An arginine on a surface loop, right beside an aspartate of opposite charge, is the most distinctive residue of this largely helical site. The target is 4-hydroxy-tetrahydrodipicolinate synthase from Candidatus Marsarchaeota group 2.

Target sequence: MRPSGIYVPIITPLTNEGAIDLEGLRTLVDKLIGSGVNGIVPLGTSGEFALLNQDERAEVIQTVVHQANGRVPVIAGVSDAGTRNAVENALKAERLGADAVIATPPYYYHVSPQGLFEHFKLIADSVSIPVMVYNIPSYTHTEIPIHTLKRIAQLDRLVGMKYTTTDFQSFLEALYELKSDKFSVMIGSDSMIFQAIQAGGDGAVTGLANIAPKECVQIYSQLKAGNTDTALRIQKEIFPLAQAMGIGDFPAALKEMANMLGLKAGPVRRPLQPLNQEQRQIVRNALLSSGLLKN

Starting minibinder, 77 residues: DDLDDLRFDRNPNDPALYRFLLDAGRRGLRQIRKDGEDRGESREDADREAEERFRRVLDLFGFDDDQQEDQVREVLR

Every structure and outcome here comes from computation, and none from experiment.

The binder's first helix lies against target Ala58 and Leu96, its second against Leu91 and Glu94, and its third against Val87 and Asp125. The starting design is the first running best.

## Design 1: The third helix

With Arg53→His/Arg56→Phe/Val57→Ile, predicted affinity falls sharply. In the starting design, both arginines form salt bridges with target Asp125, Arg53 also reaches Asp156, and Val57 rests on target Ser126. The variant cannot be placed reliably, so its contacts are unknown. Losing positive charge beside an acidic patch is a plausible cause.

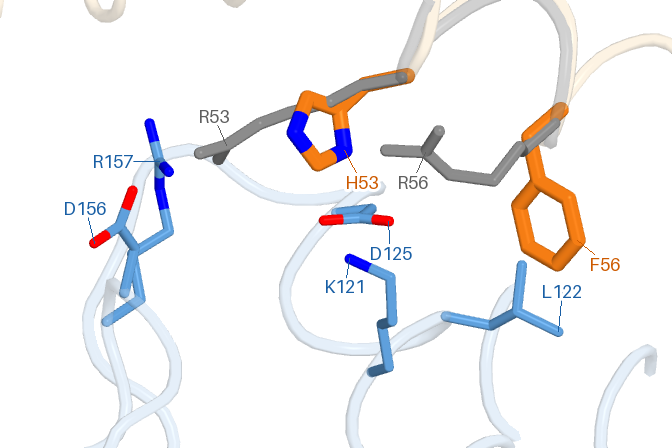
Arg53→His/Arg56→Phe is overlaid on the earlier pose, with old side chains gray, new ones orange, and target residues, including Asp125 and Asp156, blue. Only one of the repeated predictions is pictured each time, with dashes for its possible hydrogen bonds; the description keeps to bonds found in a majority of the models.

## Design 2: Polar groups on the second helix

Gly28→Asn/Ile32→Thr raises predicted affinity. Binder Gly28 and Ile32 only graze the target's loops. Asn28 now hydrogen-bonds to the backbone of target Asp125 and to Arg157, and Thr32 also bonds to Arg157. Small polar groups seem to suit this charged edge, though either swap could be responsible. Both carry forward.

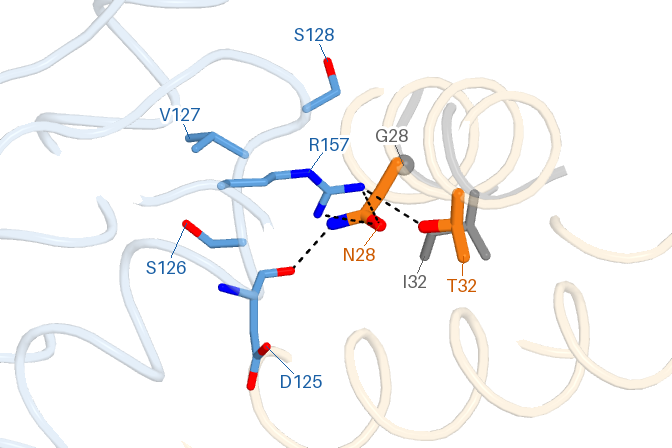
Gly28→Asn/Ile32→Thr is shown beside target Asp125, Ser128 and Arg157.

## Design 3: Positions 10, 32 and 49

Predicted affinity is lower for Arg10→Ala/Thr32→His/Glu49→Thr than for the running best. In the binder's loop, Ala10 gives up hydrogen bonds to target Arg84 and Asn85, while His32 loses the bond to Arg157. Thr49, on the third helix, removes a negative charge near target Asp156, but any relief appears too small to compensate.

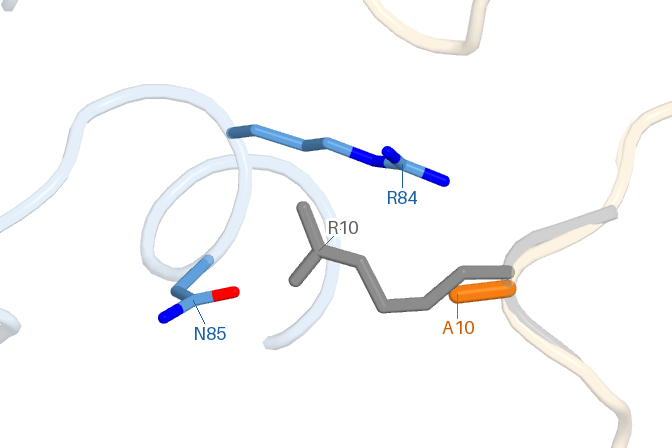
Arg10→Ala appears with target Arg84 and Asn85.

## Design 4: A pair of valines

Asp23→Val/Arg53→Val is expected to hurt badly. Binder position 23 only brushes target Arg95 with either side chain. Val53 still touches target Asp125 but cannot form salt bridges with it or Asp156, and binder Asn28 and Thr32 lose their bonds to Arg157. Arg53 may therefore help hold the neighboring helix in place.

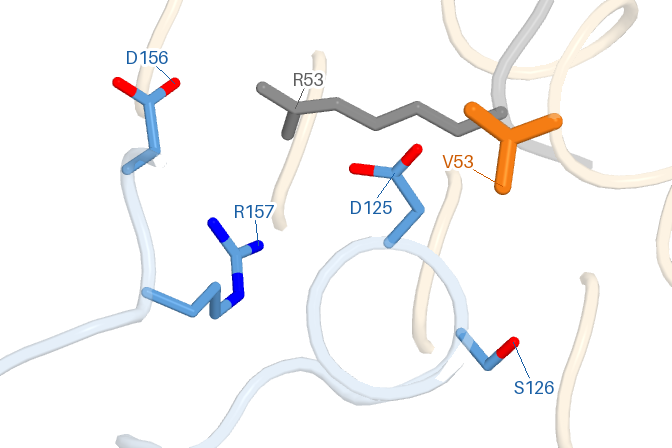
Arg53→Val is drawn among target Asp125, Asp156 and Arg157.

## Design 5: Positions 17 and 35

Predicted affinity rises with Leu17→Phe/Asp35→Glu, both on the second helix. Asp35 scarcely reaches target Arg157, whereas glutamate, one methylene longer, lies against it and forms a salt bridge, despite nearby Asp156. Binder Asp2 also gains a salt bridge with target Arg95. The extra reach is a likely explanation, although Phe17, with no lasting target contact, could act through the fold. This design becomes the running best.

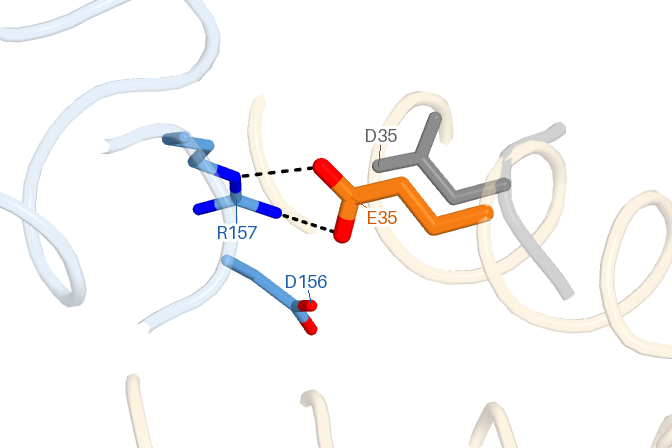
Asp35→Glu is shown next to target Asp156 and Arg157.

## Design 6: A charge on each helix

Asp5→Lys/Glu35→Trp/Arg56→Asn makes the design less likely to bind, by the model. Lys5 reverses the charge that pairs with target Arg95. Trp35 still leans on Arg157 but has no charge to offer it, and Asn56 trades the salt bridge with target Asp125 for a hydrogen bond. Each swap removes a charge pair, so any could contribute.

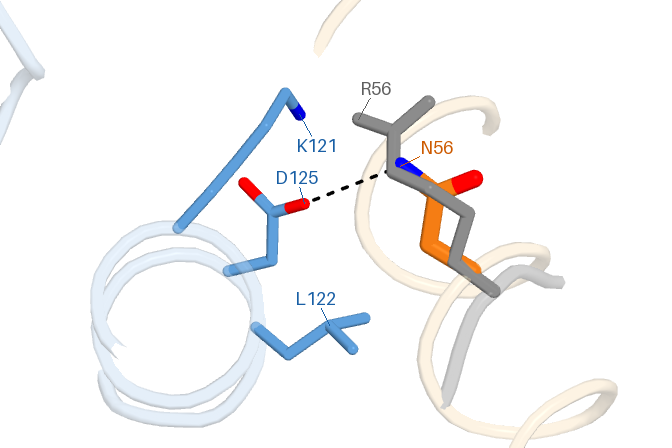
Arg56→Asn appears with target Lys121, Leu122 and Asp125.

## Design 7: Near the amino terminus

Asp2→Glu/Arg7→Asn leaves predicted affinity about level. Binder Glu2 drops the salt bridge with target Arg95, and Asn7, in the loop, drops the one with Asp55. These pairs apparently add little, perhaps because water competes well for charges at an interface's rim. Neither swap is kept.

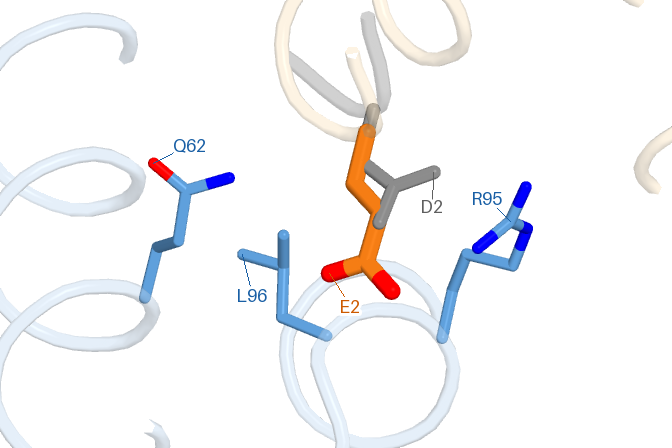
Asp2→Glu is drawn near target Gln62, Arg95 and Leu96.

## Design 8: Positions 5 and 18

After Asp5→Glu/Tyr18→Gln, predicted affinity is essentially unchanged. Either acid at binder position 5 pairs with target Arg95, whose flexible side chain can probably accommodate both lengths. Position 18, on the second helix, makes no persistent target contact before or after. The running best stands.

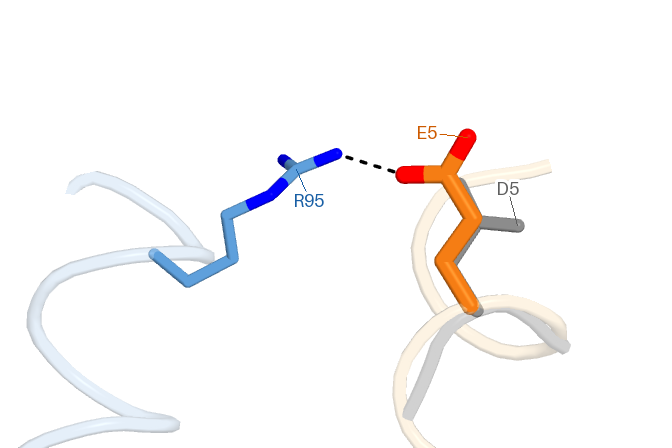
Asp5→Glu is shown with target Arg95.

## Design 9: Positions 3, 35 and 56

Leu3→His/Glu35→Tyr/Arg56→Ile gives much lower predicted affinity. On the first helix, His3 keeps contact with target Ala58 but leaves Glu59 and Gln62. Tyr35 loses hold of target Arg157, and Ile56 merely skims Asp125. Salt bridges from binder Arg53 to Asp125 and binder Arg39 to Asp156 vanish too, suggesting that the charged contacts here support one another.

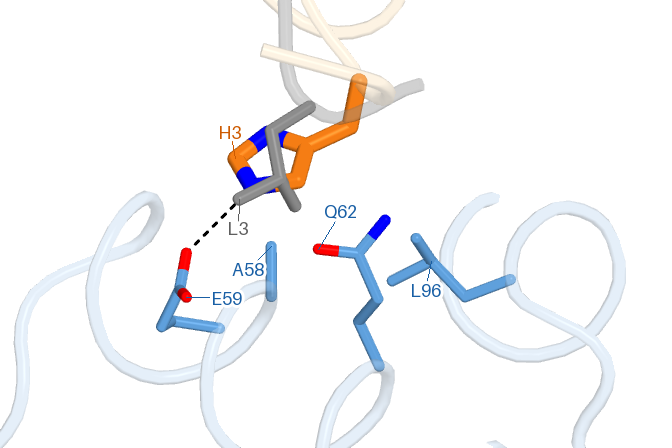
Leu3→His appears beside target Ala58, Glu59 and Gln62.

## Design 10: The interface phenylalanines

Predicted affinity falls steeply with Phe20→Val/Phe61→Asp. In the running best, Phe20 on the second helix covers target Leu91, Lys92 and Arg95, while Phe61 on the third covers Arg84, Val87 and Glu88. The model finds no dependable placement for the variant. Valine probably leaves a gap, and aspartate would bring a charge against nonpolar Val87 and acidic Glu88.

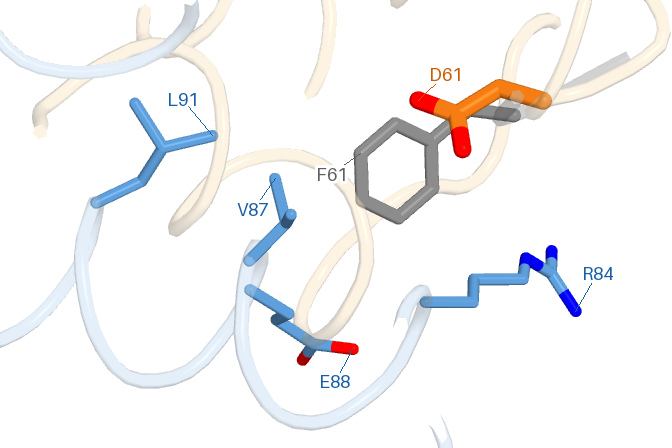
Phe61→Asp is overlaid on the earlier pose, among target Arg84, Val87, Glu88 and Leu91.

## Design 11: Methionines and an isoleucine

The model finds Leu3→Met/Leu6→Met/Arg53→Ile far less likely to bind. The first-helix methionines touch the same target residues as the leucines they replace. Ile53 stays against target Asp125 but forfeits the salt bridges with it and Asp156. That points to position 53, as Designs 1 and 4 do, although a cost from the methionines cannot be excluded.

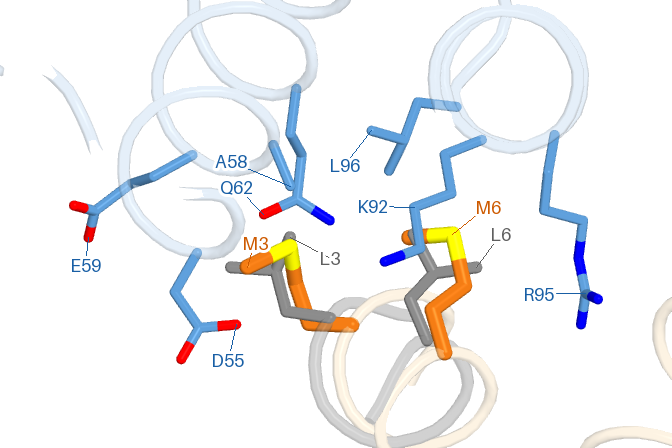
Leu3→Met/Leu6→Met is drawn with target Ala58, Gln62, Lys92 and Leu96.

## Design 12: Large aromatics

Phe20→Trp/Arg56→Tyr lowers predicted affinity greatly. The binder is modelled on a different surface, with Trp20 against target Leu172, Glu173 and Tyr176 and hydrogen-bonded to Glu177, and Tyr56 near target Phe194. Extra bulk over target Leu91, or the lost charge pair with Asp125, may disfavor the original site.

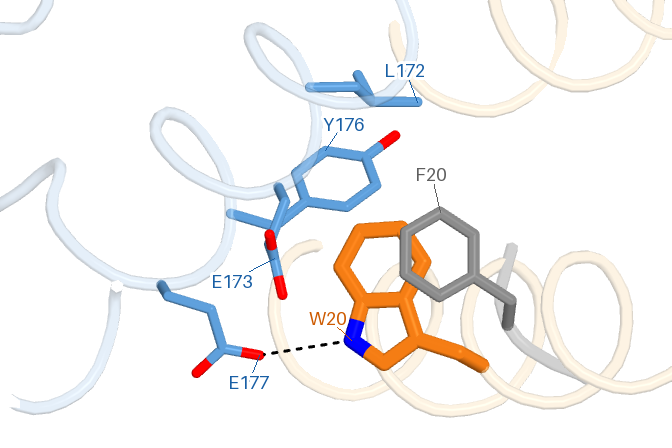
Phe20→Trp is shown with the old binder overlaid on the new pose, near target Leu172, Glu173, Tyr176 and Glu177.

## Design 13: Positions 5, 10 and 45

Predicted affinity is higher with Asp5→Glu/Arg10→Thr/Asp45→Ala. Thr10 keeps the backbone hydrogen bond to target Arg84, leaves Asn85, and replaces the salt bridge to Glu88 with a hydrogen bond. It may help by removing positive charge near Arg84 while, unlike alanine, preserving polar contacts. Glu5 still pairs with target Arg95, as in the neutral Design 8. Ala45, on the third helix, stays clear of the target but could stabilize the helix. All the swaps carry forward.

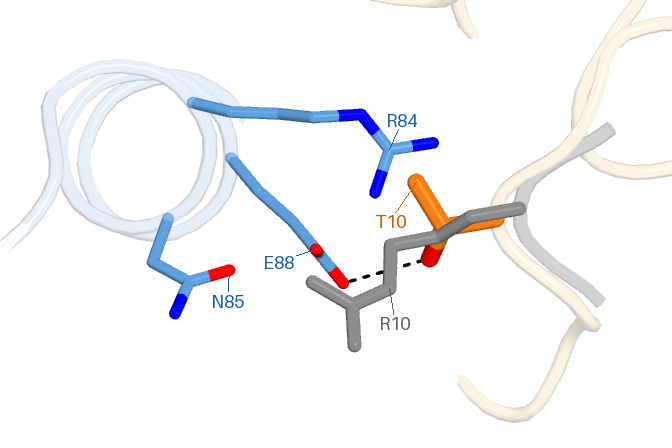
Arg10→Thr appears with target Arg84, Asn85 and Glu88.

## Design 14: Acidic side chains

Arg7→Glu/Glu49→Asp/Leu60→Asp is expected to hurt. Glu7 loses the pairing with target Asp55, and Asp49 sits near the like-charged Asp156. On the third helix, Asp60 gives up leucine's packing against target Arg84 and Val87 for a backbone hydrogen bond to Arg84 and contact with Leu122, while binder Thr10 loses its bond to Arg84. Since Design 7 tolerates losing Arg7, the lost packing or added repulsion seems the likelier cause. The swaps are dropped.

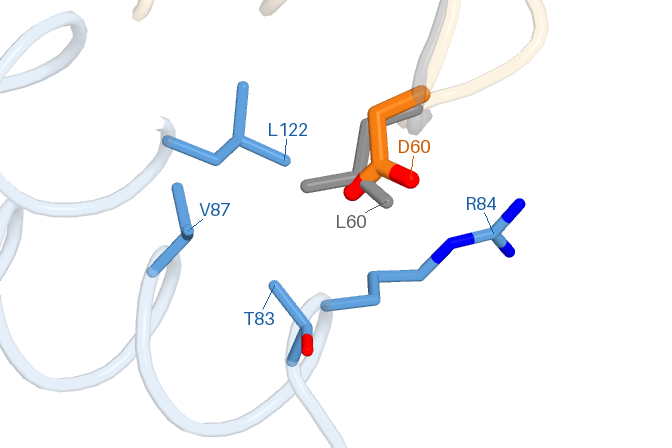
Leu60→Asp is drawn among target Thr83, Arg84, Val87 and Leu122.

## What the target wants

Design 13 is the overall best, with predicted affinity far higher than at the start. It carries Asp5→Glu/Arg10→Thr/Leu17→Phe/Gly28→Asn/Ile32→Thr/Asp35→Glu/Asp45→Ala.

Final sequence: DDLDELRFDTNPNDPAFYRFLLDAGRRNLRQTRKEGEDRGESREAADREAEERFRRVLDLFGFDDDQQEDQVREVLR

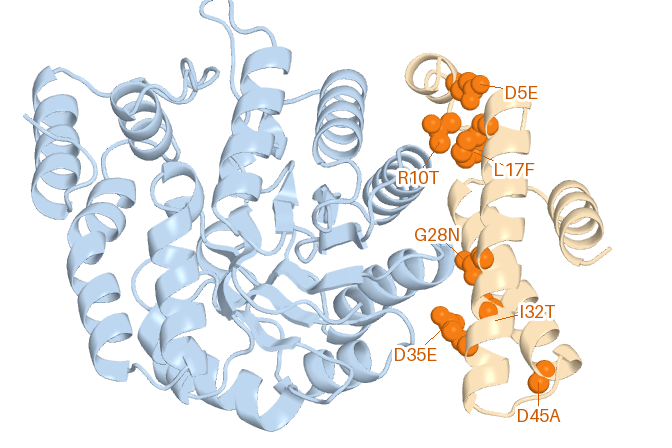
The final complex shows the target in pale blue and the binder in pale orange, with side chains that differ from the start as orange spheres.

No swap is tested alone, so each position's role is an inference. The predictions favor a nonpolar center, with binder Phe20, Leu60 and Phe61 covering target Val87, Leu91 and the carbon stems of their charged neighbors. Beside it, they favor arginines at binder positions 53 and 56 facing the acidic patch of Asp125 and Asp156. Target Arg157 appears best served by small hydrogen-bonding side chains at binder positions 28 and 32 and a glutamate at 35. An acid at position 5 and threonine at 10 suit the periphery.

The predictions argue against replacing the third-helix arginines with neutral residues, putting aromatics at 32 or 35, resizing Phe20, or introducing acids into the nonpolar center.